Student: The target is an OmpR/PhoB-type domain-containing protein from Alphaproteobacteria, possibly just one domain of it: MKPTAYYERRIVELETEVERLTQVAEADRGKRAPLEWGLTPAENAIVCRLAFRELASVESLRMAAGSKSNGTVRVQLHNAKRKLKPHGYTIRNIYGHGYTVSDRLKLKREICGA

The starting binder is a nanobody: QVQLVESGGGLVQAGGSLRLSCAASGRIDSNYIMGWFRQAPGKERDIVAAIFWSGGTAYYADSVKGRFTISRDNAKNTVYLQMNSLKPEDTAVYYCNAFNIDSGRGPDDGSWGQGTQVTVSS

A model of the two together, with the target as the first chain:
């Protein structure tokens, strides 16, 4: 394979991956939990991802929130958990694999832009 | 308040298959996760596979992915574990578990079956 052909193939592969990641990140665009819950935009993205999926990986949540690191996502999850508790919702890590929310179908009904 | 009855354990040669069943009595709702843990002698009880009761999303431990399949039959209040390509390291007591996502301590506060022995000979 000539060097030019190698780089052309690599560019297509990268463009394909960028499109895939963008679709995952924006899957829940426009969805909004009740404003009175006081969620930040990142926390809202996390809560909406949890409401529309039975199980969400930390990577999926990071992409939804636009966060740079898993550490940042874990802080945002902690804050979201605290803000959801008064409304009767539990966010739980499942076997170190991903996160889920209790009463998900009820939570889904509370979210606008569904 | 949920009671779990396991069946299907036994002795099998390496490469063989077994199917475990766990029938639940009592109410199982959309907040429940059901699944299997296993415990080998001298080891801690480890998650094998789990399934969300509502939508049927499944989780598998890395050591069993591609070999084990968990499924549920909501009408029969039953979960199944199809175990294929069994290896000697799969030898353990297999426990059915059901827990509510709202529980404070997760599976530990849920309901457990009595366990069924699976032995894989080489």
């Amino acid at each position: 394979m000539k060097p030019t052909a190698y780089y052309e193939r690599r560019i297509v592969e990268l463009e394909t991956e960028v499109e895939r990641l963008t679709q995952v990140a924006e899957a829940d665009r426009g969805k909004r939990a009740p404003l009175e819950w006081g969620l930040t935009p990142a926390e809202n993205a996390i809560v909406c991802r949890l409401a529309f999926r039975e199980l969400a990986s930390v990577e999926s949540l990071r992409m939804a929130a636009g966060s740079k690191s898993n550490g940042t996502v874990r802080v945002q999850l902690h804050n979201a958990k605290r803000k959801l508790k008064p409304h009767g919702y539990t966010i739980r890590n499942i076997y170190g694999h991903g996160y889920t929310v209790s009463d998900r179908l009820k939570l889904k009904r509370e979210i606008c832009g569904a | 308040q949920v009671q779990l009855v396991e069946s299907g354990g036994g002795l099998v040669q390496a490469g063989g298959s077994l199917r475990l069943s766990c029938a639940a009595s009592g109410r199982i709702d959309s907040n429940y996760i059901m699944g299997w843990f296993r415990q080998a002698p001298g080891k801690e009880r480890d998650i094998v596979a789990a399934i969300f009761w509502s939508g049927g999303t499944a989780y598998y431990a890395d050591s069993v992915k591609g070999r084990f399949t968990i499924s549920r039959d909501n009408a029969k209040n039953t979960v199944y574990l199809q175990m294929n390509s069994l290896k000697p390291e799969d030898t353990a007591v297999y426990y059915c578990n059901a827990f509510n996502i709202d529980s404070g301590r997760g599976p530990d506060d849920g309901s457990w079956g009595q366990g069924t022995q699976v032995t894989v000979s080489s």

Where do they meet?

Tutor: The site comprises target strand residues Thr90, Arg92, Ile94, His97, Thr100 and Val101, and loop residues Glu54, Leu55, Gly88, Ser102 and Asp103. The starting nanobody reaches it with all three CDR loops, while its framework touches target Tyr95. Numbering runs sequentially along each chain, not by an antibody scheme. All structures and binding outcomes here are computed, not measured.

Student: Each variant is compared with the incumbent, the best design so far. In CDR2, Phe52 rests against target Glu54, Leu55 and Thr100. What does phenylalanine 52 to tyrosine do?

Tutor: Predicted affinity falls sharply, and no reliable bound arrangement emerges. Tyrosine adds only a hydroxyl, so this spot may lack room or a partner for a polar ring tip.

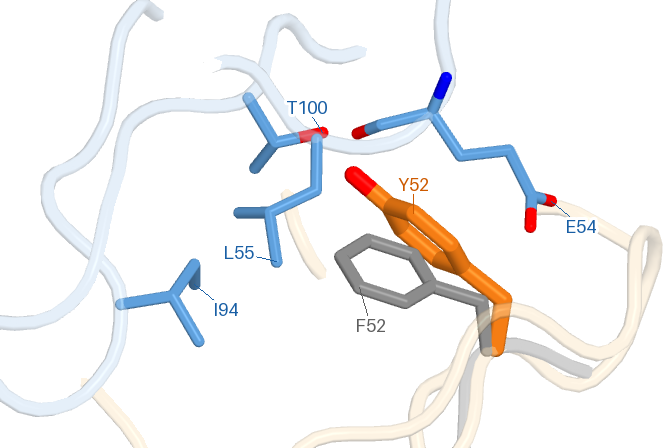
Phenylalanine 52 to tyrosine, overlaid on the incumbent's pose, with the old side chain gray, the new one orange, and target Glu54, Leu55, Ile94 and Thr100 blue. Dashes in these pictures mark polar contacts in a single prediction; the description keeps to bonds found in a majority of the models.

Student: And phenylalanine 52 to leucine, against those same residues?

Tutor: It is expected to be a much weaker binder, again without a dependable placement. Leucine is nonpolar but smaller and branched, which suggests that the ring's size and flatness matter too.

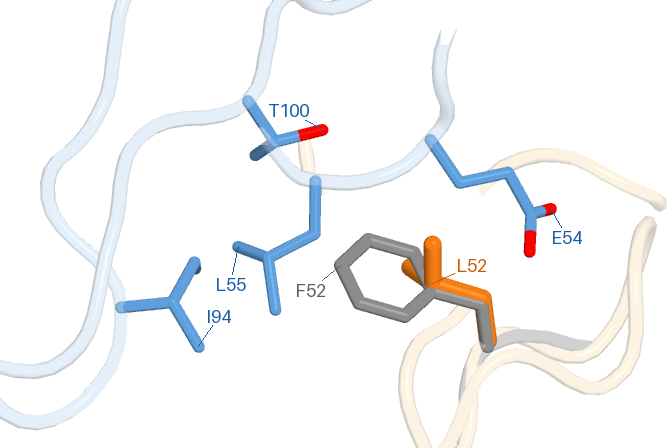
Phenylalanine 52 to leucine, overlaid on the incumbent's pose near target Glu54, Leu55, Ile94 and Thr100.

Student: Thr57 in CDR2 packs against target Glu54 and hydrogen-bonds to it through both backbone and side chain. What about threonine 57 to aspartate?

Tutor: The predicted effect is strongly negative, and the docking becomes uncertain. Aspartate probably fails to replace the hydroxyl as a hydrogen-bond donor, and it brings a negative charge next to another.

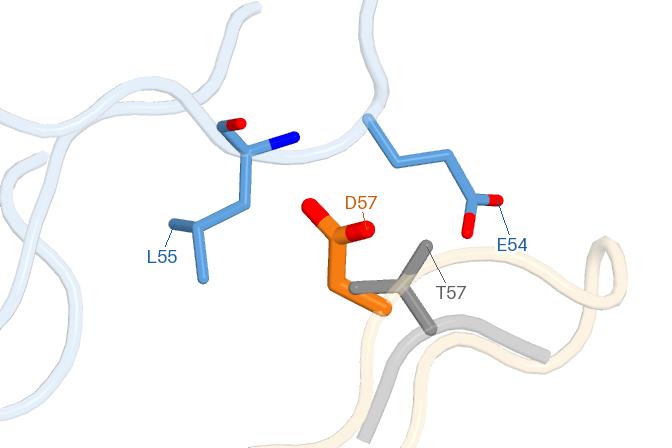
Threonine 57 to aspartate, overlaid on the incumbent's pose beside target Glu54 and Leu55.

Student: In CDR3, Ile101 lies against target Thr100 and Ser102, and its backbone bonds to target Arg92. How does isoleucine 101 to methionine fare?

Tutor: Predicted affinity is far lower, with no trustworthy complex. Isoleucine's compact, branched shape may fit the surface and steady the backbone in a way that flexible methionine does not.

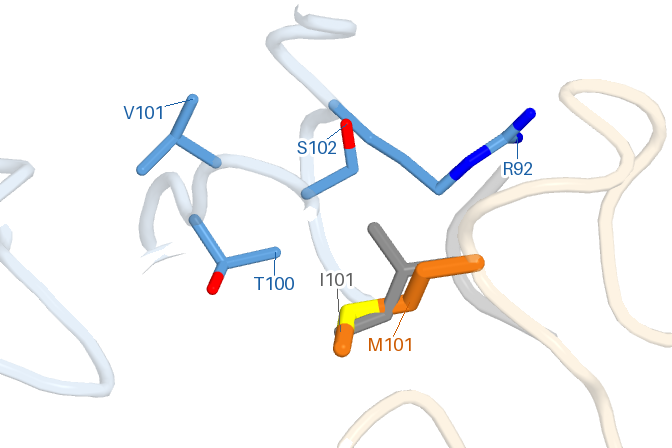
Isoleucine 101 to methionine, overlaid on the incumbent's pose near target Arg92, Thr100, Val101 and Ser102.

Student: Back at the residue bonded to target Glu54, what about threonine 57 to asparagine?

Tutor: That is computed to be very unfavorable, and the binding geometry is unresolved. Asparagine is neutral and can donate hydrogen bonds, so charge alone cannot explain both results here. Threonine's short reach and branched shape probably count.

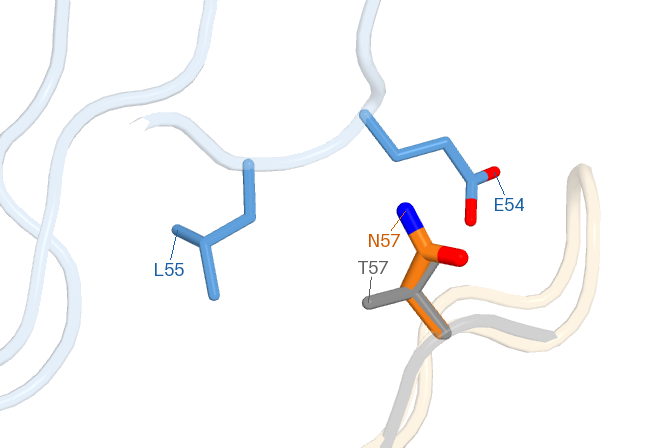
Threonine 57 to asparagine, overlaid on the incumbent's pose beside target Glu54 and Leu55.

Student: Gly55 and Gly56 in CDR2 bond to target Glu54 through their backbones, while Gly104 in CDR3 grazes target Arg92. Suppose we combine glycine 55 to histidine, glycine 56 to histidine and glycine 104 to aspartate?

Tutor: Predicted affinity drops steeply, leaving no clear binding mode. Glycine permits tight turns, so the histidines may distort the loop around the target glutamate, but no substitution is isolated.

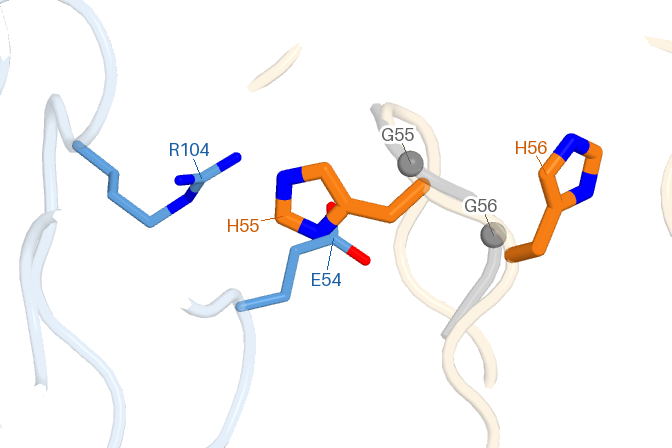
Glycine 55 to histidine and glycine 56 to histidine, overlaid on the incumbent's pose near target Glu54 and Arg104.

Student: The backbone of Ser103 in CDR3 hydrogen-bonds to target Arg92. What happens with serine 103 to tryptophan?

Tutor: The variant is expected to bind much more weakly, and its position is uncertain. Even a backbone contact can depend on the side chain, and this bulky ring may force the loop to shift.

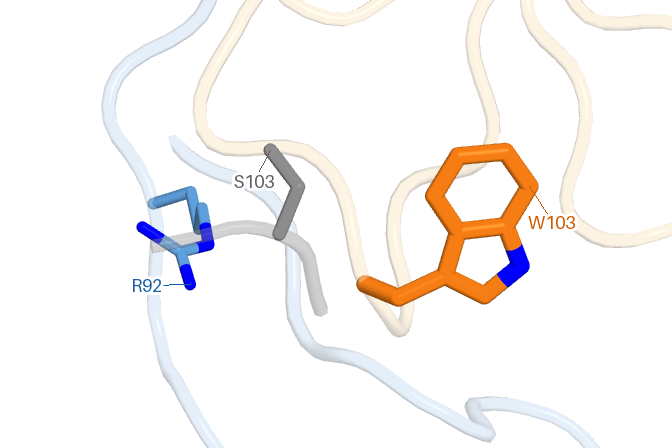
Serine 103 to tryptophan, with target Arg92.

Student: Consider glycine 55 to asparagine, glycine 56 to proline and serine 103 to arginine together. The old backbones bond to target Glu54 and, for the serine, target Arg92.

Tutor: The predicted effect is heavily negative, with no convincing pose. Proline lacks the backbone NH that could bond to a glutamate, and arginine might repel target Arg92. Any of the three could be responsible.

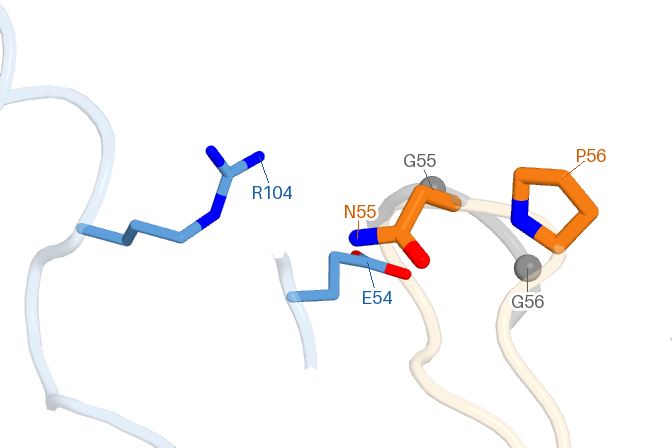
Glycine 55 to asparagine and glycine 56 to proline, overlaid on the incumbent's pose near target Glu54 and Arg104.

Student: What about glycine 104 to glutamine alone, where the binder only brushes target Arg92?

Tutor: Predicted affinity rises, and this variant becomes the incumbent. Gln104 still hardly meets that arginine, and binder Ala50 loses its contact with target Tyr95, so the contacts do not explain the gain. Replacing glycine might make the loop less floppy.

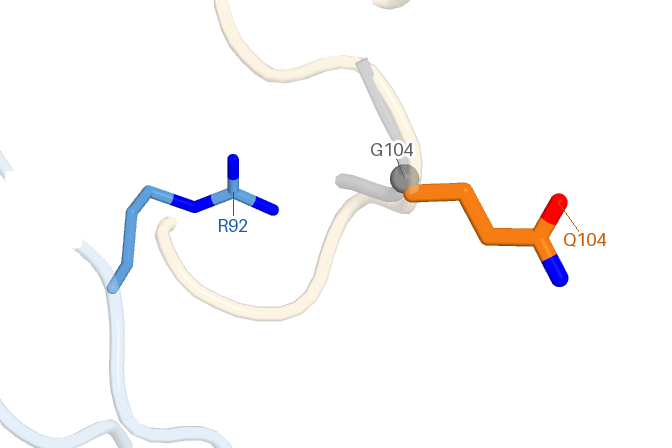
Glycine 104 to glutamine, with target Arg92.

Student: Its neighbor Arg105 also makes only glancing contact with target Arg92. With Gln104 in place, what does arginine 105 to aspartate do?

Tutor: Predicted affinity is essentially unchanged, so the incumbent stays. Asp105 is just as marginal a contact, probably too far out for the charge reversal to matter.

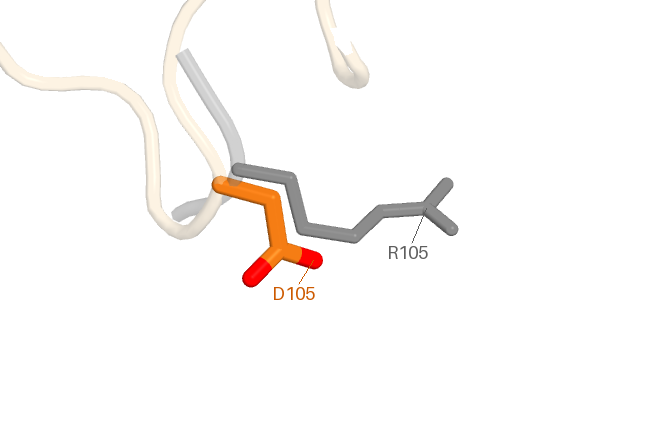
Arginine 105 to aspartate, with no target residue near enough to be drawn.

Student: Take isoleucine 33 to valine, phenylalanine 52 to glycine and isoleucine 101 to asparagine. Ile33 in CDR1 touches target Ile94, while the others cover target Thr100 and nearby residues.

Tutor: The combination is computed to be highly unfavorable, and no reliable complex forms in the model. Each substitution removes nonpolar surface, a plausible cause, though their shares cannot be separated.

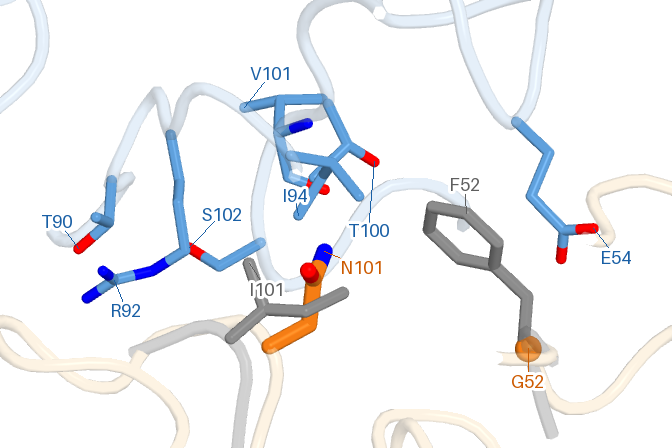
Isoleucine 101 to asparagine and phenylalanine 52 to glycine, overlaid on the incumbent's pose near target Glu54, Thr90, Arg92, Ile94, Thr100, Val101 and Ser102.

Student: Binder Ser54 in CDR2 just skims target Glu54. How about serine 54 to lysine?

Tutor: Predicted affinity is much lower, and the placement is unsettled. Despite the glutamate's opposite charge, lysine may crowd the turn or be repelled by nearby target Arg104.

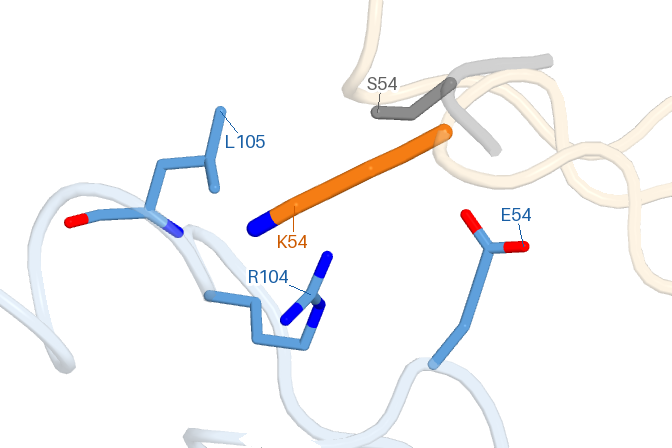
Serine 54 to lysine, overlaid on the incumbent's pose near target Glu54, Arg104 and Leu105.

Student: What of phenylalanine 52 to arginine, glycine 56 to aspartate and serine 103 to aspartate? The ring sits against target Glu54, Leu55 and Thr100, and the two backbones bond to target Glu54 and Arg92, respectively.

Tutor: This is expected to be a far weaker binder, with no credible docking. Losing the ring could suffice, given the single substitutions there, but an aspartate beside target Glu54 may contribute.

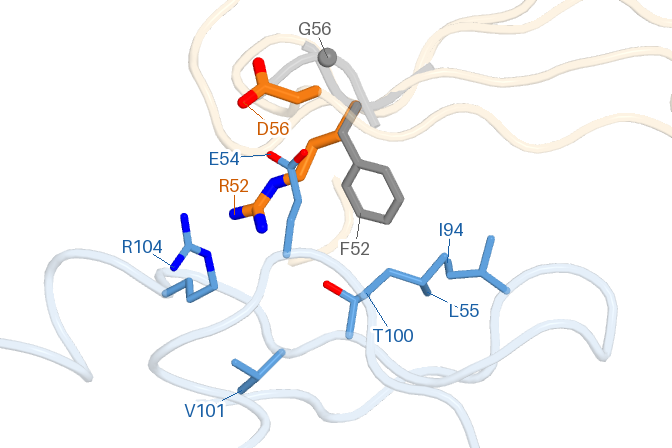
Phenylalanine 52 to arginine and glycine 56 to aspartate, overlaid on the incumbent's pose near target Glu54, Leu55, Ile94, Thr100, Val101 and Arg104.

Student: Binder Asp102 in CDR3 hydrogen-bonds to target Thr90 and Ser102 and lies close to target Asp103. What does aspartate 102 to lysine do?

Tutor: The predicted effect is positive, making this the incumbent. Lys102 forms a salt bridge with target Asp103, bonds to the backbone of target Gly88 and packs against target Ser102. Its own backbone and that of Gln104 now bond to target Arg92, while binder Ser103 lets go. Turning repulsion into attraction probably outweighs the lost bonds.

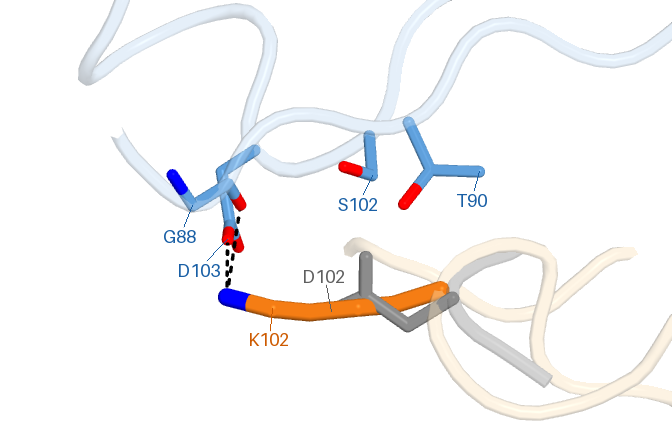
Aspartate 102 to lysine, with target Gly88, Thr90, Ser102 and Asp103.

Student: In CDR3, Phe99 rests on target Ile94, Arg105 grazes target Arg92, and Pro107 lies against target Tyr95. What about phenylalanine 99 to tryptophan, arginine 105 to aspartate and proline 107 to tyrosine?

Tutor: Predicted affinity falls a long way. Trp99 reaches target Arg92 as well as Ile94, but Asp105 stays marginal and Tyr107 finds no lasting partner. Binder Ser103 regains its bond, while Gly56 loses its bond to target Glu54, and Ala50 and Tyr59 leave target Tyr95. A shift in CDR2 may be the cost.

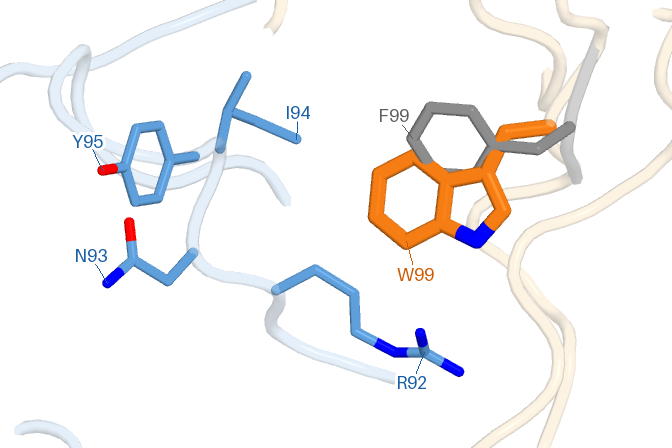
Phenylalanine 99 to tryptophan, with target Arg92, Asn93, Ile94 and Tyr95.

Student: And phenylalanine 99 to tryptophan with proline 107 to tyrosine and aspartate 108 to glutamate? The first two start on target Ile94 and Tyr95, while Asp108 has no persistent target contact.

Tutor: Predicted affinity is higher, and all three enter the incumbent. Trp99 spans target Arg92 and Ile94, while neither Tyr107 nor Glu108 engages steadily. Binder Tyr59 gains target Leu55 and Ile94, as binder Ile33 leaves Ile94 and binder Ile47 and Ala50 leave target Tyr95.

This repacking may help, but no substitution earns the credit alone. The previous variant differs only at 105 and 108, and Asp105 was neutral earlier, so these effects seem to depend on context.

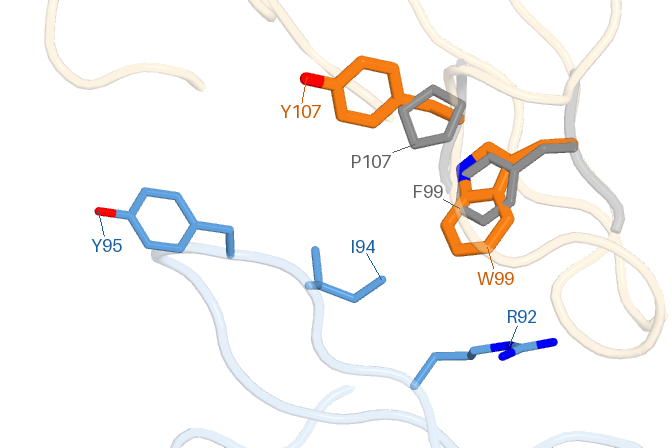
Phenylalanine 99 to tryptophan and proline 107 to tyrosine, with target Arg92, Ile94 and Tyr95.

Student: Tyr59 in CDR2 now lies across target Leu55, Ile94 and His97. What happens with tyrosine 59 to aspartate?

Tutor: It is computed to be strongly unfavorable. Asp59 keeps only target His97, and binder Lys102 and Gln104 lose their backbone bonds to target Arg92, although binder Ile47 returns to target Tyr95. A short, charged side chain presumably cannot cover this nonpolar patch.

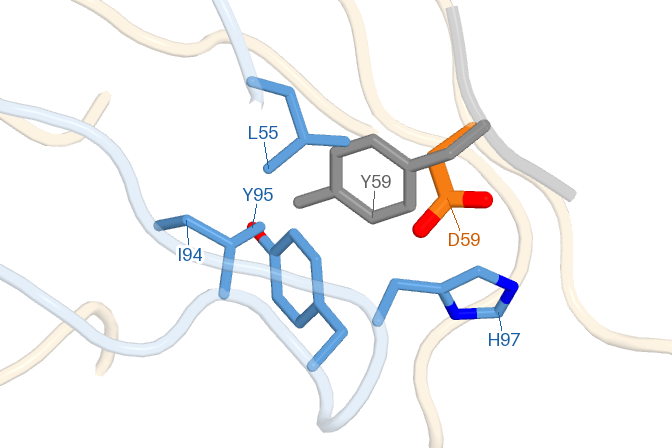
Tyrosine 59 to aspartate, with target Leu55, Ile94, Tyr95 and His97.

Student: And tryptophan 99 to lysine, where the ring meets target Arg92 and Ile94?

Tutor: Predicted affinity plunges, and the model finds no dependable pose. Lysine gives up the broad ring and brings positive charge toward an arginine, both likely costs.

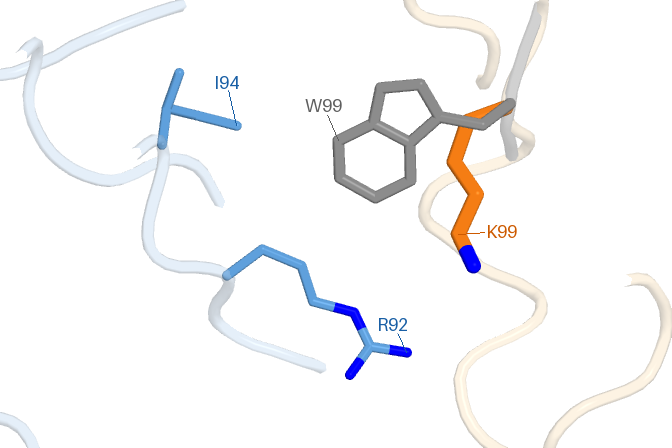
Tryptophan 99 to lysine, overlaid on the incumbent's pose near target Arg92 and Ile94.

Student: Which design comes out best overall?

Tutor: The one carrying Trp99, Lys102, Gln104, Tyr107 and Glu108. Its predicted affinity is far higher than the starting design's, and its interface is modelled with confidence.

Its sequence is: QVQLVESGGGLVQAGGSLRLSCAASGRIDSNYIMGWFRQAPGKERDIVAAIFWSGGTAYYADSVKGRFTISRDNAKNTVYLQMNSLKPEDTAVYYCNAWNIKSQRGYEDGSWGQGTQVTVSS

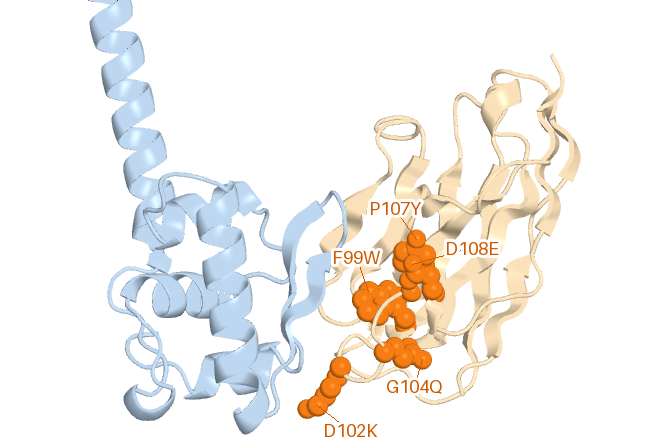
The whole final complex, with the target pale blue, the binder pale orange and the side chains that differ from the start as orange spheres.

Student: So what does this target want from a binder?

Tutor: The predictions favor aromatic cover over target Leu55, Ile94 and Thr100: phenylalanine at binder position 52, tyrosine at 59 and a large ring at 99. Target Glu54 is held by binder Thr57 and the backbones of Gly55 and Gly56, though those glycines are only ever changed in combinations.

In CDR3, they favor branched Ile101, lysine at 102 facing target Asp103, and glutamine at 104, with all three backbones bonding to target Arg92. Binder Asn31 also bonds to target Asp103, but is never varied.

They argue against an acid at binder positions 57, 59 or 102, lysine at 54 or 99, and bulk at 103. Even conservative substitutions at 52, 57 and 101 are predicted to cost heavily, so those positions appear to need the right shape as well as the right chemistry.